Q: What is the target, and how does the starting design sit on it?

A: The target is a type VI lipoprotein IgE-like C-terminal domain-containing protein from a Chlamydiia bacterium, and the binder is a nanobody. Every structure and outcome here comes from computer prediction, not experiment.

Target: MNRMRLGICLLLFALVTSCTAQKQEETLTIQIRTTKSTNRGTPLYMIVKEATMAEYLLDDYHEIATQSFWKESEEKHLVKKVIIPGKTNKIVIDVPKKEGSMGLYFIFSNPGECWKYMIDQPQSKRVKVLLGEDQYEAINVYDG

Starting nanobody: EVQLVESGGGLVQAGGSLRLSCVASGITSISPLMAWYRQPPGNERDWVATIDDGGTDYADSVKGRFTVSRDNAKNTLYLQMNSLEPEDTATYYCWDNIRMIWGQGTLVTVSS

Predicted starting complex, target first:
């Protein structure tokens, strides 16, 4: 009788573990459009990371650029992608279910003022970006 | 002074192979993000391949035939070019992202 009870407990534990392991994934979809003159014809990094408004406002170009070149991605859903001028890329990013924001950072070699952008509540959003020579020219965010 | 020097170019028959090297001098390490470009005669410089700590990427025209690699201990970037076609004829350049510098180029000529 005692061995049957132990077997039942292991089954229930396995079922609970299986249920909790099947988390719903939330995504952010980013489509990047470029021309041959984007970043004056050379590759650039796009960085996507979790950021509060306070963190985003304080994010400095030199600090973010250093992180993009020398540090690997960490636990904060940081994504680093190489953007090639003249190509269109579609990037799908897993994002936390919790409320929060994502910063998009474009590491242009000679950046204009439009090098970072904040997406509030990025879950299930689609973002279309047009990158110009030294800065982004347009960012449009859609539900869905 | 920091310089990138490409080598390994030359004349090769279609279907042949070449291995290009790009050696950096005047620095302790090449950038995490490096690229190969090529300039066909009379044309604009075109992207060929990139490499960084997350992996490699290739232009569609060379995918499966070319392989980019690096040896950080030697400050060297490589491009292995297999199954060469006449359309691969170009001057090949390496590019260092952080330093925003180009090498001098190495000429590859692929004959029919």
């Amino acid at each position: 009788m005692n061995r049957m009870r132990l077997g039942i407990c292991l089954l229930l534990f396995a079922l609970v573990t299986s249920c909790t392991a099947q988390k719903q994934e939330e995504t952010l979809t980013i489509q990047i459009r470029t021309t041959k003159s984007t970043n004056r014809g050379t590759p650039l990094y796009m960085i996507v990371k979790e950021a509060t408004m306070a963190e985003y406002l304080l994010d400095d170009y030199h600090e973010i650029a250093t992180q993009s070149f020398w540090k690997e991605s960490e636990e904060k859903h940081l994504v680093k992608k190489v953007i090639i001028p003249g190509k269109t890329n579609k990037i799908v990013i897993d994002v936390p279910k919790k409320e929060g924001s994502m910063g998009l950072y474009f590491i242009f070699s000679n950046p204009g003022e439009c090098w970072k952008y904040m997406i509030d509540q990025p879950q299930s959003k689609r973002v279309k970006v047009l990158l110009g020579e030294d800065q982004y020219e347009a960012i449009n965010v859609y539900d869905g | 002074e920091v310089q990138l020097v490409e080598s390994g170019g030359g004349l090769v028959q279609a279907g042949g192979s070449l291995r290009l090297s790009c050696v950096a001098s005047g620095i302790t390490s090449i950038s995490p993000l490096m690229a190969w470009y090529r300039q066909p005669p009379g044309n604009e410089r075109d992207w060929v391949a990139t490499i960084d700590d997350g992996g490699t990427d290739y232009a569609d025209s060379v995918k499966g035939r070319f392989t980019v690699s690096r040896d950080n201990a030697k400050n060297t970037l490589y491009l292995q070019m297999n199954s060469l076609e006449p359309e691969d004829t170009a001057t090949y350049y390496c590019w260092d992202n952080i330093r925003m510098i180009w090498g001098q180029g190495t000429l590859v000529t692929v004959s029919s």

Numbering runs sequentially along each chain, without an antibody scheme. The nanobody's CDR loops meet the target's helical Phe69 and Trp70 and its strand residues Tyr45, Lys80 and Val82. Framework residues lie against target loops, including Gly41 to Pro43.

Q: The first variant is D52Y+D53E, in CDR2. Asp52 hydrogen-bonds to the target's Tyr45, and Asp53 forms a salt bridge with its Lys80. What happens?

A: Computed binding goes down sharply, and no reliable pose emerges. Both side chains grow and may no longer fit their partners, but this variant cannot separate them.

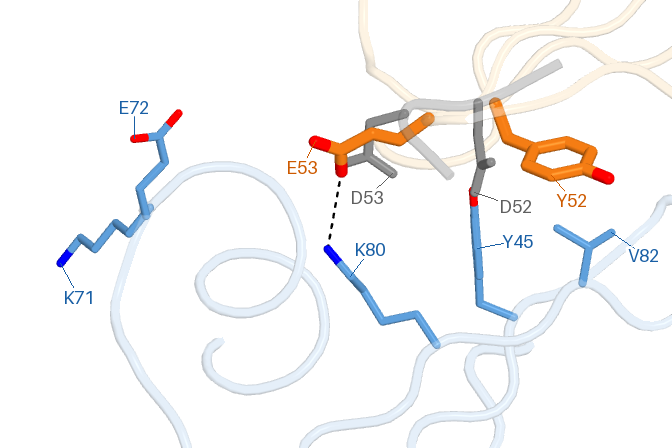
D52Y+D53E near the target's Tyr45, Lys80 and Val82, with old side chains gray, new ones orange and target residues blue. Dashes in these pictures mark polar contacts in a single prediction; the discussion ignores those that don't recur across predictions.

Q: And D52Y alone, replacing just the partner of the target's Tyr45?

A: Again computed binding goes far down, with no dependable pose. This change is damaging by itself, probably because a bulky ring cannot reproduce the short carboxylate's hydrogen bond.

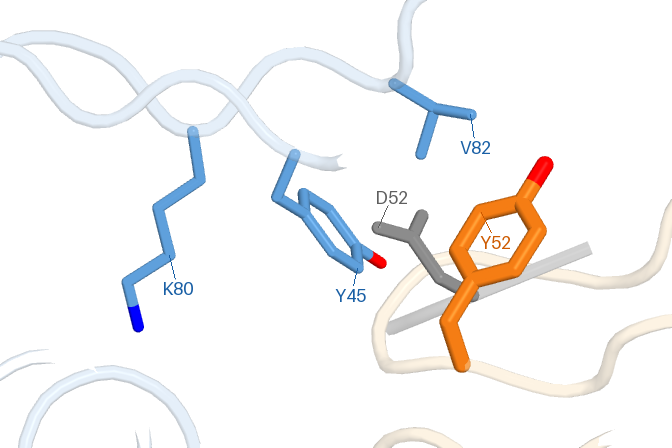
D52Y beside the target's Tyr45, Lys80 and Val82.

Q: What about T50L? Thr50, in CDR2, only grazes the target's Pro43, Val82 and Ile84.

A: Computed binding holds about level, so the baseline remains the starting design. Leucine rests against the target's Val82 and Ile84, a suitably nonpolar patch, without evident benefit.

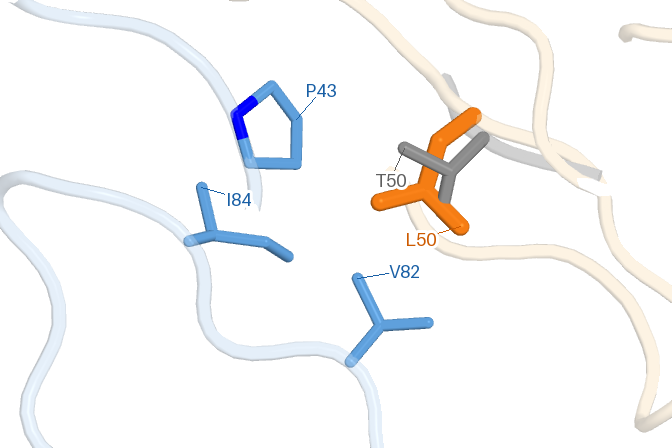
T50L with the target's Pro43, Val82 and Ile84.

Q: D52Q puts an amide where aspartate bonds to the target's Tyr45. How does it fare?

A: There is a large drop in computed binding, and the pose becomes uncertain. Glutamine can hydrogen-bond, but it is longer and neutral, so reach or charge likely matters.

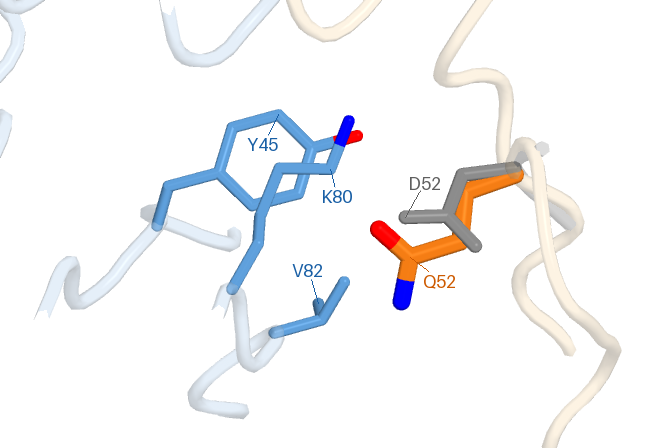
D52Q laid onto the earlier pose, near the target's Tyr45, Lys80 and Val82.

Q: In CDR3, Asn97 brushes the target's Pro43, Tyr45 and Phe69, while Ile98 leans on its Phe69 and Trp70. What does N97Y+I98L do?

A: It sends computed binding steeply down and leaves no trustworthy pose. Tyrosine may crowd the interface, though leucine's different branching could also contribute.

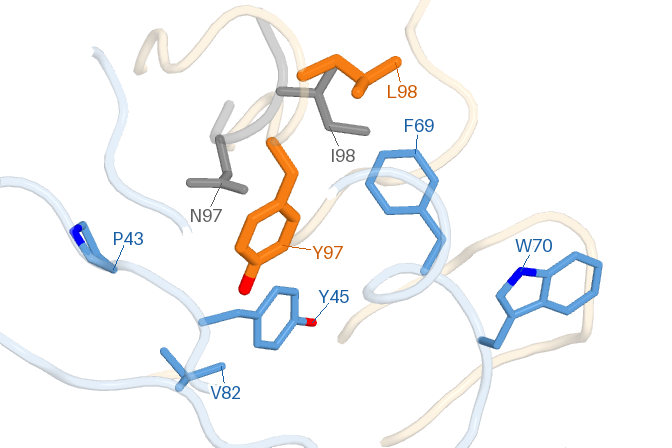
N97Y+I98L among the target's Pro43, Tyr45, Phe69 and Trp70.

Q: How about P32N+I98A? Pro32, in CDR1, lies against the target's Trp70, and Ile98 against its Phe69 and Trp70.

A: Computed binding goes up, and this becomes the baseline. Asn32 hydrogen-bonds to the target's Tyr45 and makes a backbone-to-backbone bond with its Phe69, while Ala98 still touches both target rings. Replacing proline frees a backbone NH, which may help, but neither change can be credited alone.

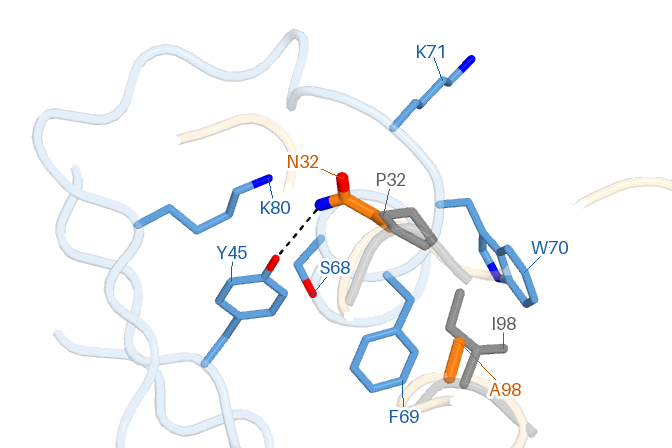
P32N+I98A with the target's Tyr45, Phe69 and Trp70.

Q: Ser29, in CDR1, has no consistent contact with the target. What comes of S29R?

A: Up goes computed binding, and the baseline now includes S29R. Arg29 hydrogen-bonds to the backbone of the target's Trp70 and lies against that residue. Its length probably lets it reach where serine cannot.

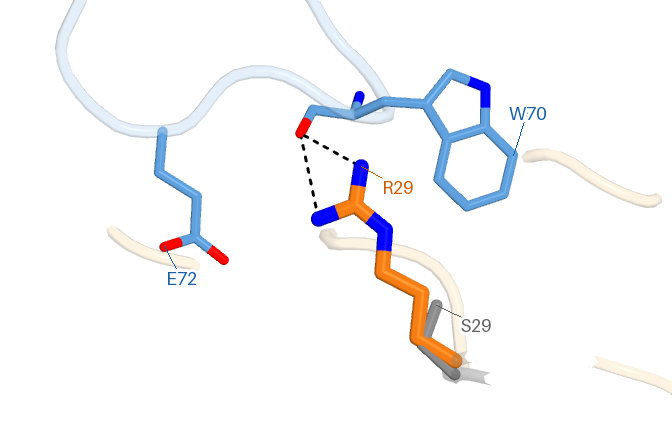
S29R near the target's Trp70 and Glu72.

Q: Next is N97L, where asparagine lightly touches the target's Pro43 and Phe69. What follows?

A: Computed binding goes down a long way. Leu97 does pack against both residues, and the binder's Asn32 trades its bond to the target's Tyr45 for one to the Phe69 backbone. These contacts do not explain the loss, though leucine may suit the loop's shape poorly.

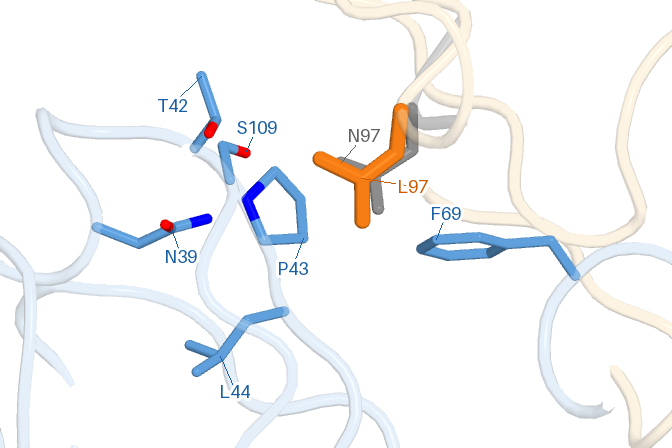
N97L with the target's Thr42, Pro43 and Phe69.

Q: Leu33, in CDR1, sits against the target's Tyr45 and Val82. What is the effect of L33D?

A: The result is a steep fall in computed binding, without a credible pose. Aspartate probably loses the hydrophobic packing and brings a charge onto a surface that cannot compensate for it.

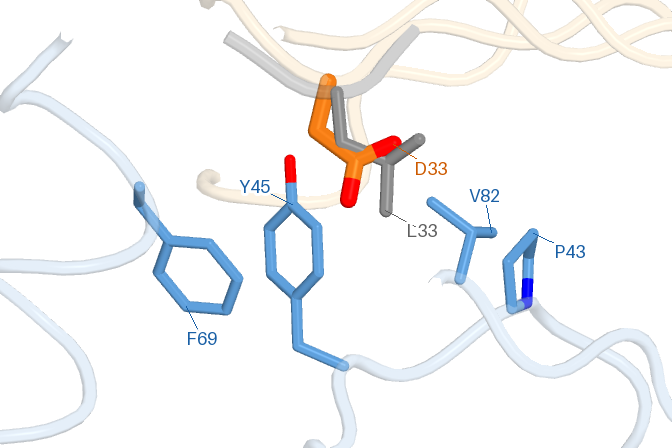
L33D laid onto the earlier pose, near the target's Tyr45, Phe69 and Val82.

Q: And L33E+D52V? Leu33 contacts the target's Tyr45 and Val82, and Asp52 both bonds to and packs against that tyrosine.

A: Computed binding goes down heavily, and the placement is unreliable. Either change could be responsible: glutamate puts charge at a nonpolar contact, and valine's side chain cannot hydrogen-bond.

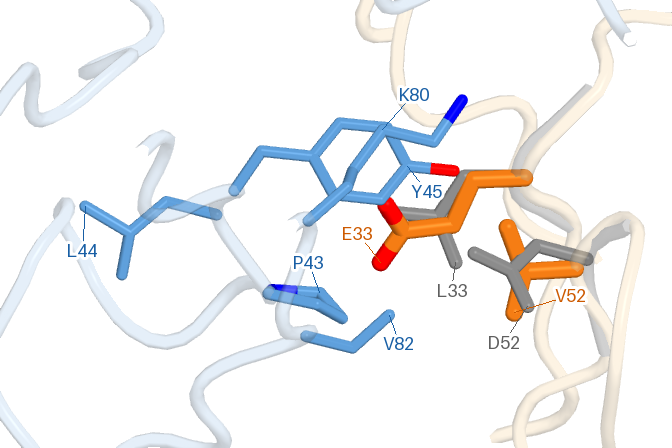
L33E+D52V laid onto the earlier pose, by the target's Tyr45, Lys80 and Val82.

Q: What does T50K do to threonine's faint contact with the target's Pro43, Val82 and Ile84?

A: It takes computed binding far down, although Lys50 packs against the target's Val82. Since leucine is tolerated here, the likely cost is a positive charge in nonpolar surroundings.

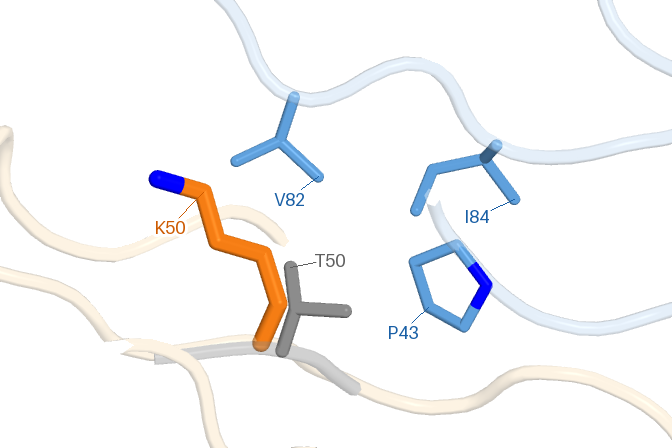
T50K with the target's Pro43, Val82 and Ile84.

Q: I30F+L33K alters CDR1, where Ile30 skims the target's Trp70 and Leu33 meets its Tyr45 and Val82. How does that turn out?

A: Computed binding drops greatly, and no convincing pose is found. This fits position 33 disfavoring charge of either sign, but Phe30 may share the blame.

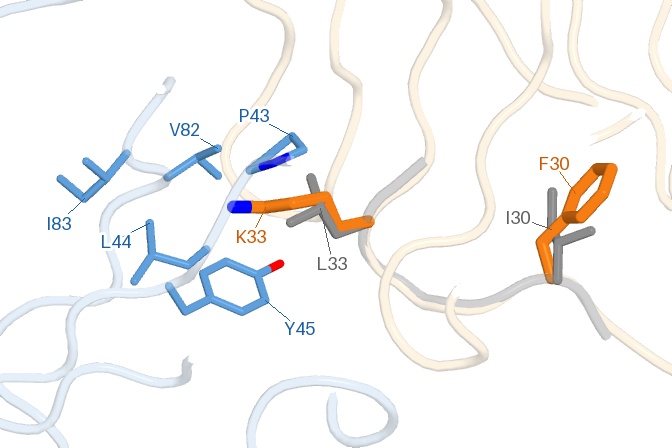
I30F+L33K laid onto the earlier pose, with the target's Pro43, Tyr45 and Val82.

Q: N97G removes the side chain that brushes the target's Pro43 and Phe69. What happens?

A: Computed binding goes up, making this the baseline. Gly97 hardly touches the target's Phe69, but the binder's Asn32 gains bonds to the target's Ser68 and Phe69 backbone and packs against its Trp70, while losing the Tyr45 bond. Glycine's small size or flexibility may let the loops settle against the helix. N97L also loses that Tyr45 bond, so its loss alone cannot explain either outcome.

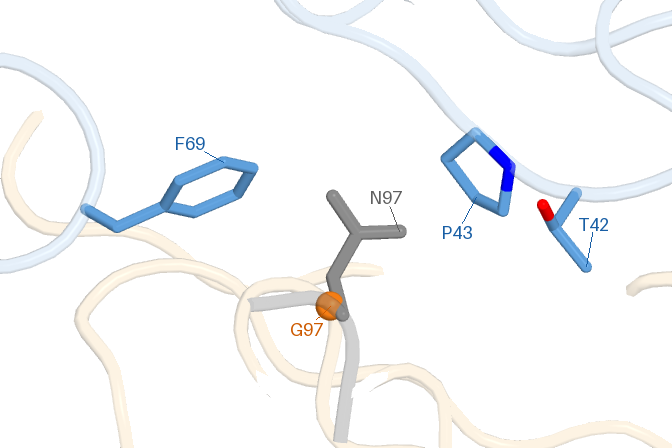
N97G near the target's Thr42, Pro43 and Phe69.

Q: What about N32I+T50W? Asn32 now bonds to the target's backbone at Ser68, Phe69 and Lys71, and Thr50 rests on its Val82.

A: This time computed binding goes down. Ile32 keeps the backbone-to-backbone bond and touches the target's Phe69, Trp70 and Lys71, but makes no side-chain hydrogen bonds. Trp50 contacts the target's Val82 and Ile84, while packing is lost between the binder's Trp47 and target Lys87, and between the binder's Asp52 and target Val82. The missing bonds, tryptophan's bulk or both could be the cause.

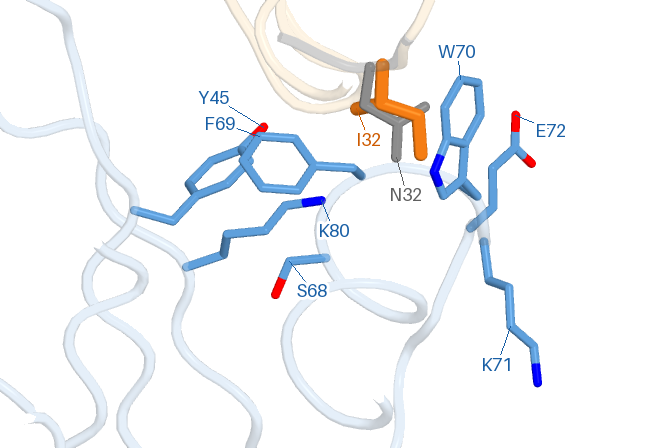
N32I with the target's Ser68, Phe69, Trp70 and Lys71.

Q: Arg99, in CDR3, lies along the target's Trp70. How does R99M compare?

A: Computed binding is essentially unchanged, and the baseline keeps arginine. Met99 also contacts the target's Trp70, though the binder's Thr50 loses its packing on target Val82. The charge at 99 seems dispensable.

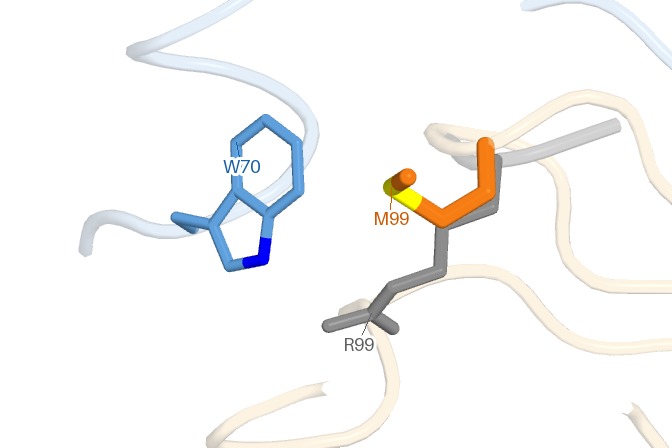
R99M beside the target's Trp70.

Q: And D52L, where aspartate bonds to the target's Tyr45 and packs against its Tyr45 and Val82?

A: Computed binding goes down sharply, with no reliable pose. Leucine branches like aspartate but is nonpolar, which suggests that shape cannot substitute for the carboxylate.

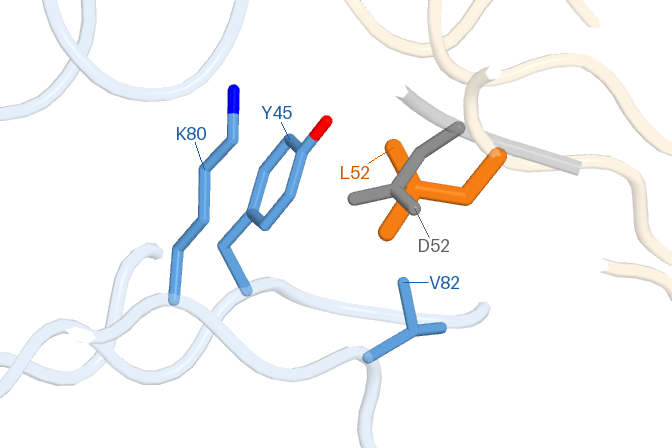
D52L near the target's Tyr45, Lys80 and Val82.

Q: Which design comes out best overall?

A: It is the one carrying S29R+P32N+N97G+I98A. Its computed binding is far above the starting design's, and its interface is predicted with confidence.

Final nanobody: EVQLVESGGGLVQAGGSLRLSCVASGITRISNLMAWYRQPPGNERDWVATIDDGGTDYADSVKGRFTVSRDNAKNTLYLQMNSLEPEDTATYYCWDGARMIWGQGTLVTVSS

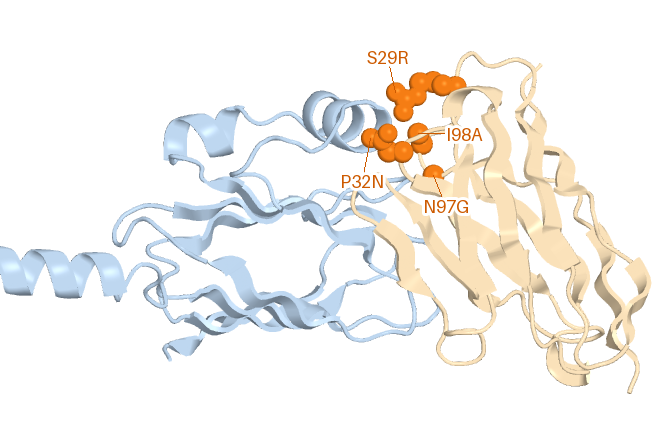
The final complex, with the target pale blue, the binder pale orange and side chains that differ from the start as orange spheres.

Q: What does this target want from a binder?

A: At the target's Tyr45 and Val82, the predictions favor the binder's hydrophobic Leu33 beside the short, hydrogen-bonding Asp52. Around the target's helix, they favor Arg29 reaching Trp70, Asn32 bonding to the backbone, and glycine at 97. Ala98 suffices against the target's aromatic rings, although its contribution, like Asn32's, is never isolated. Position 99 accepts arginine or methionine, and 50 accepts threonine or leucine.

The modelled interface also includes salt bridges from the binder's Asp53 and Asp57 to the target's Lys80 and Lys87. The binder's Tyr37, Trp47, Trp95, Met100 and Trp102 contact target loops, but none is varied.

The predictions argue against replacing Asp52, putting charge at 33 or lysine at 50, and placing a bulky hydrophobic residue at 97. Extra packing alone does not reliably raise computed binding.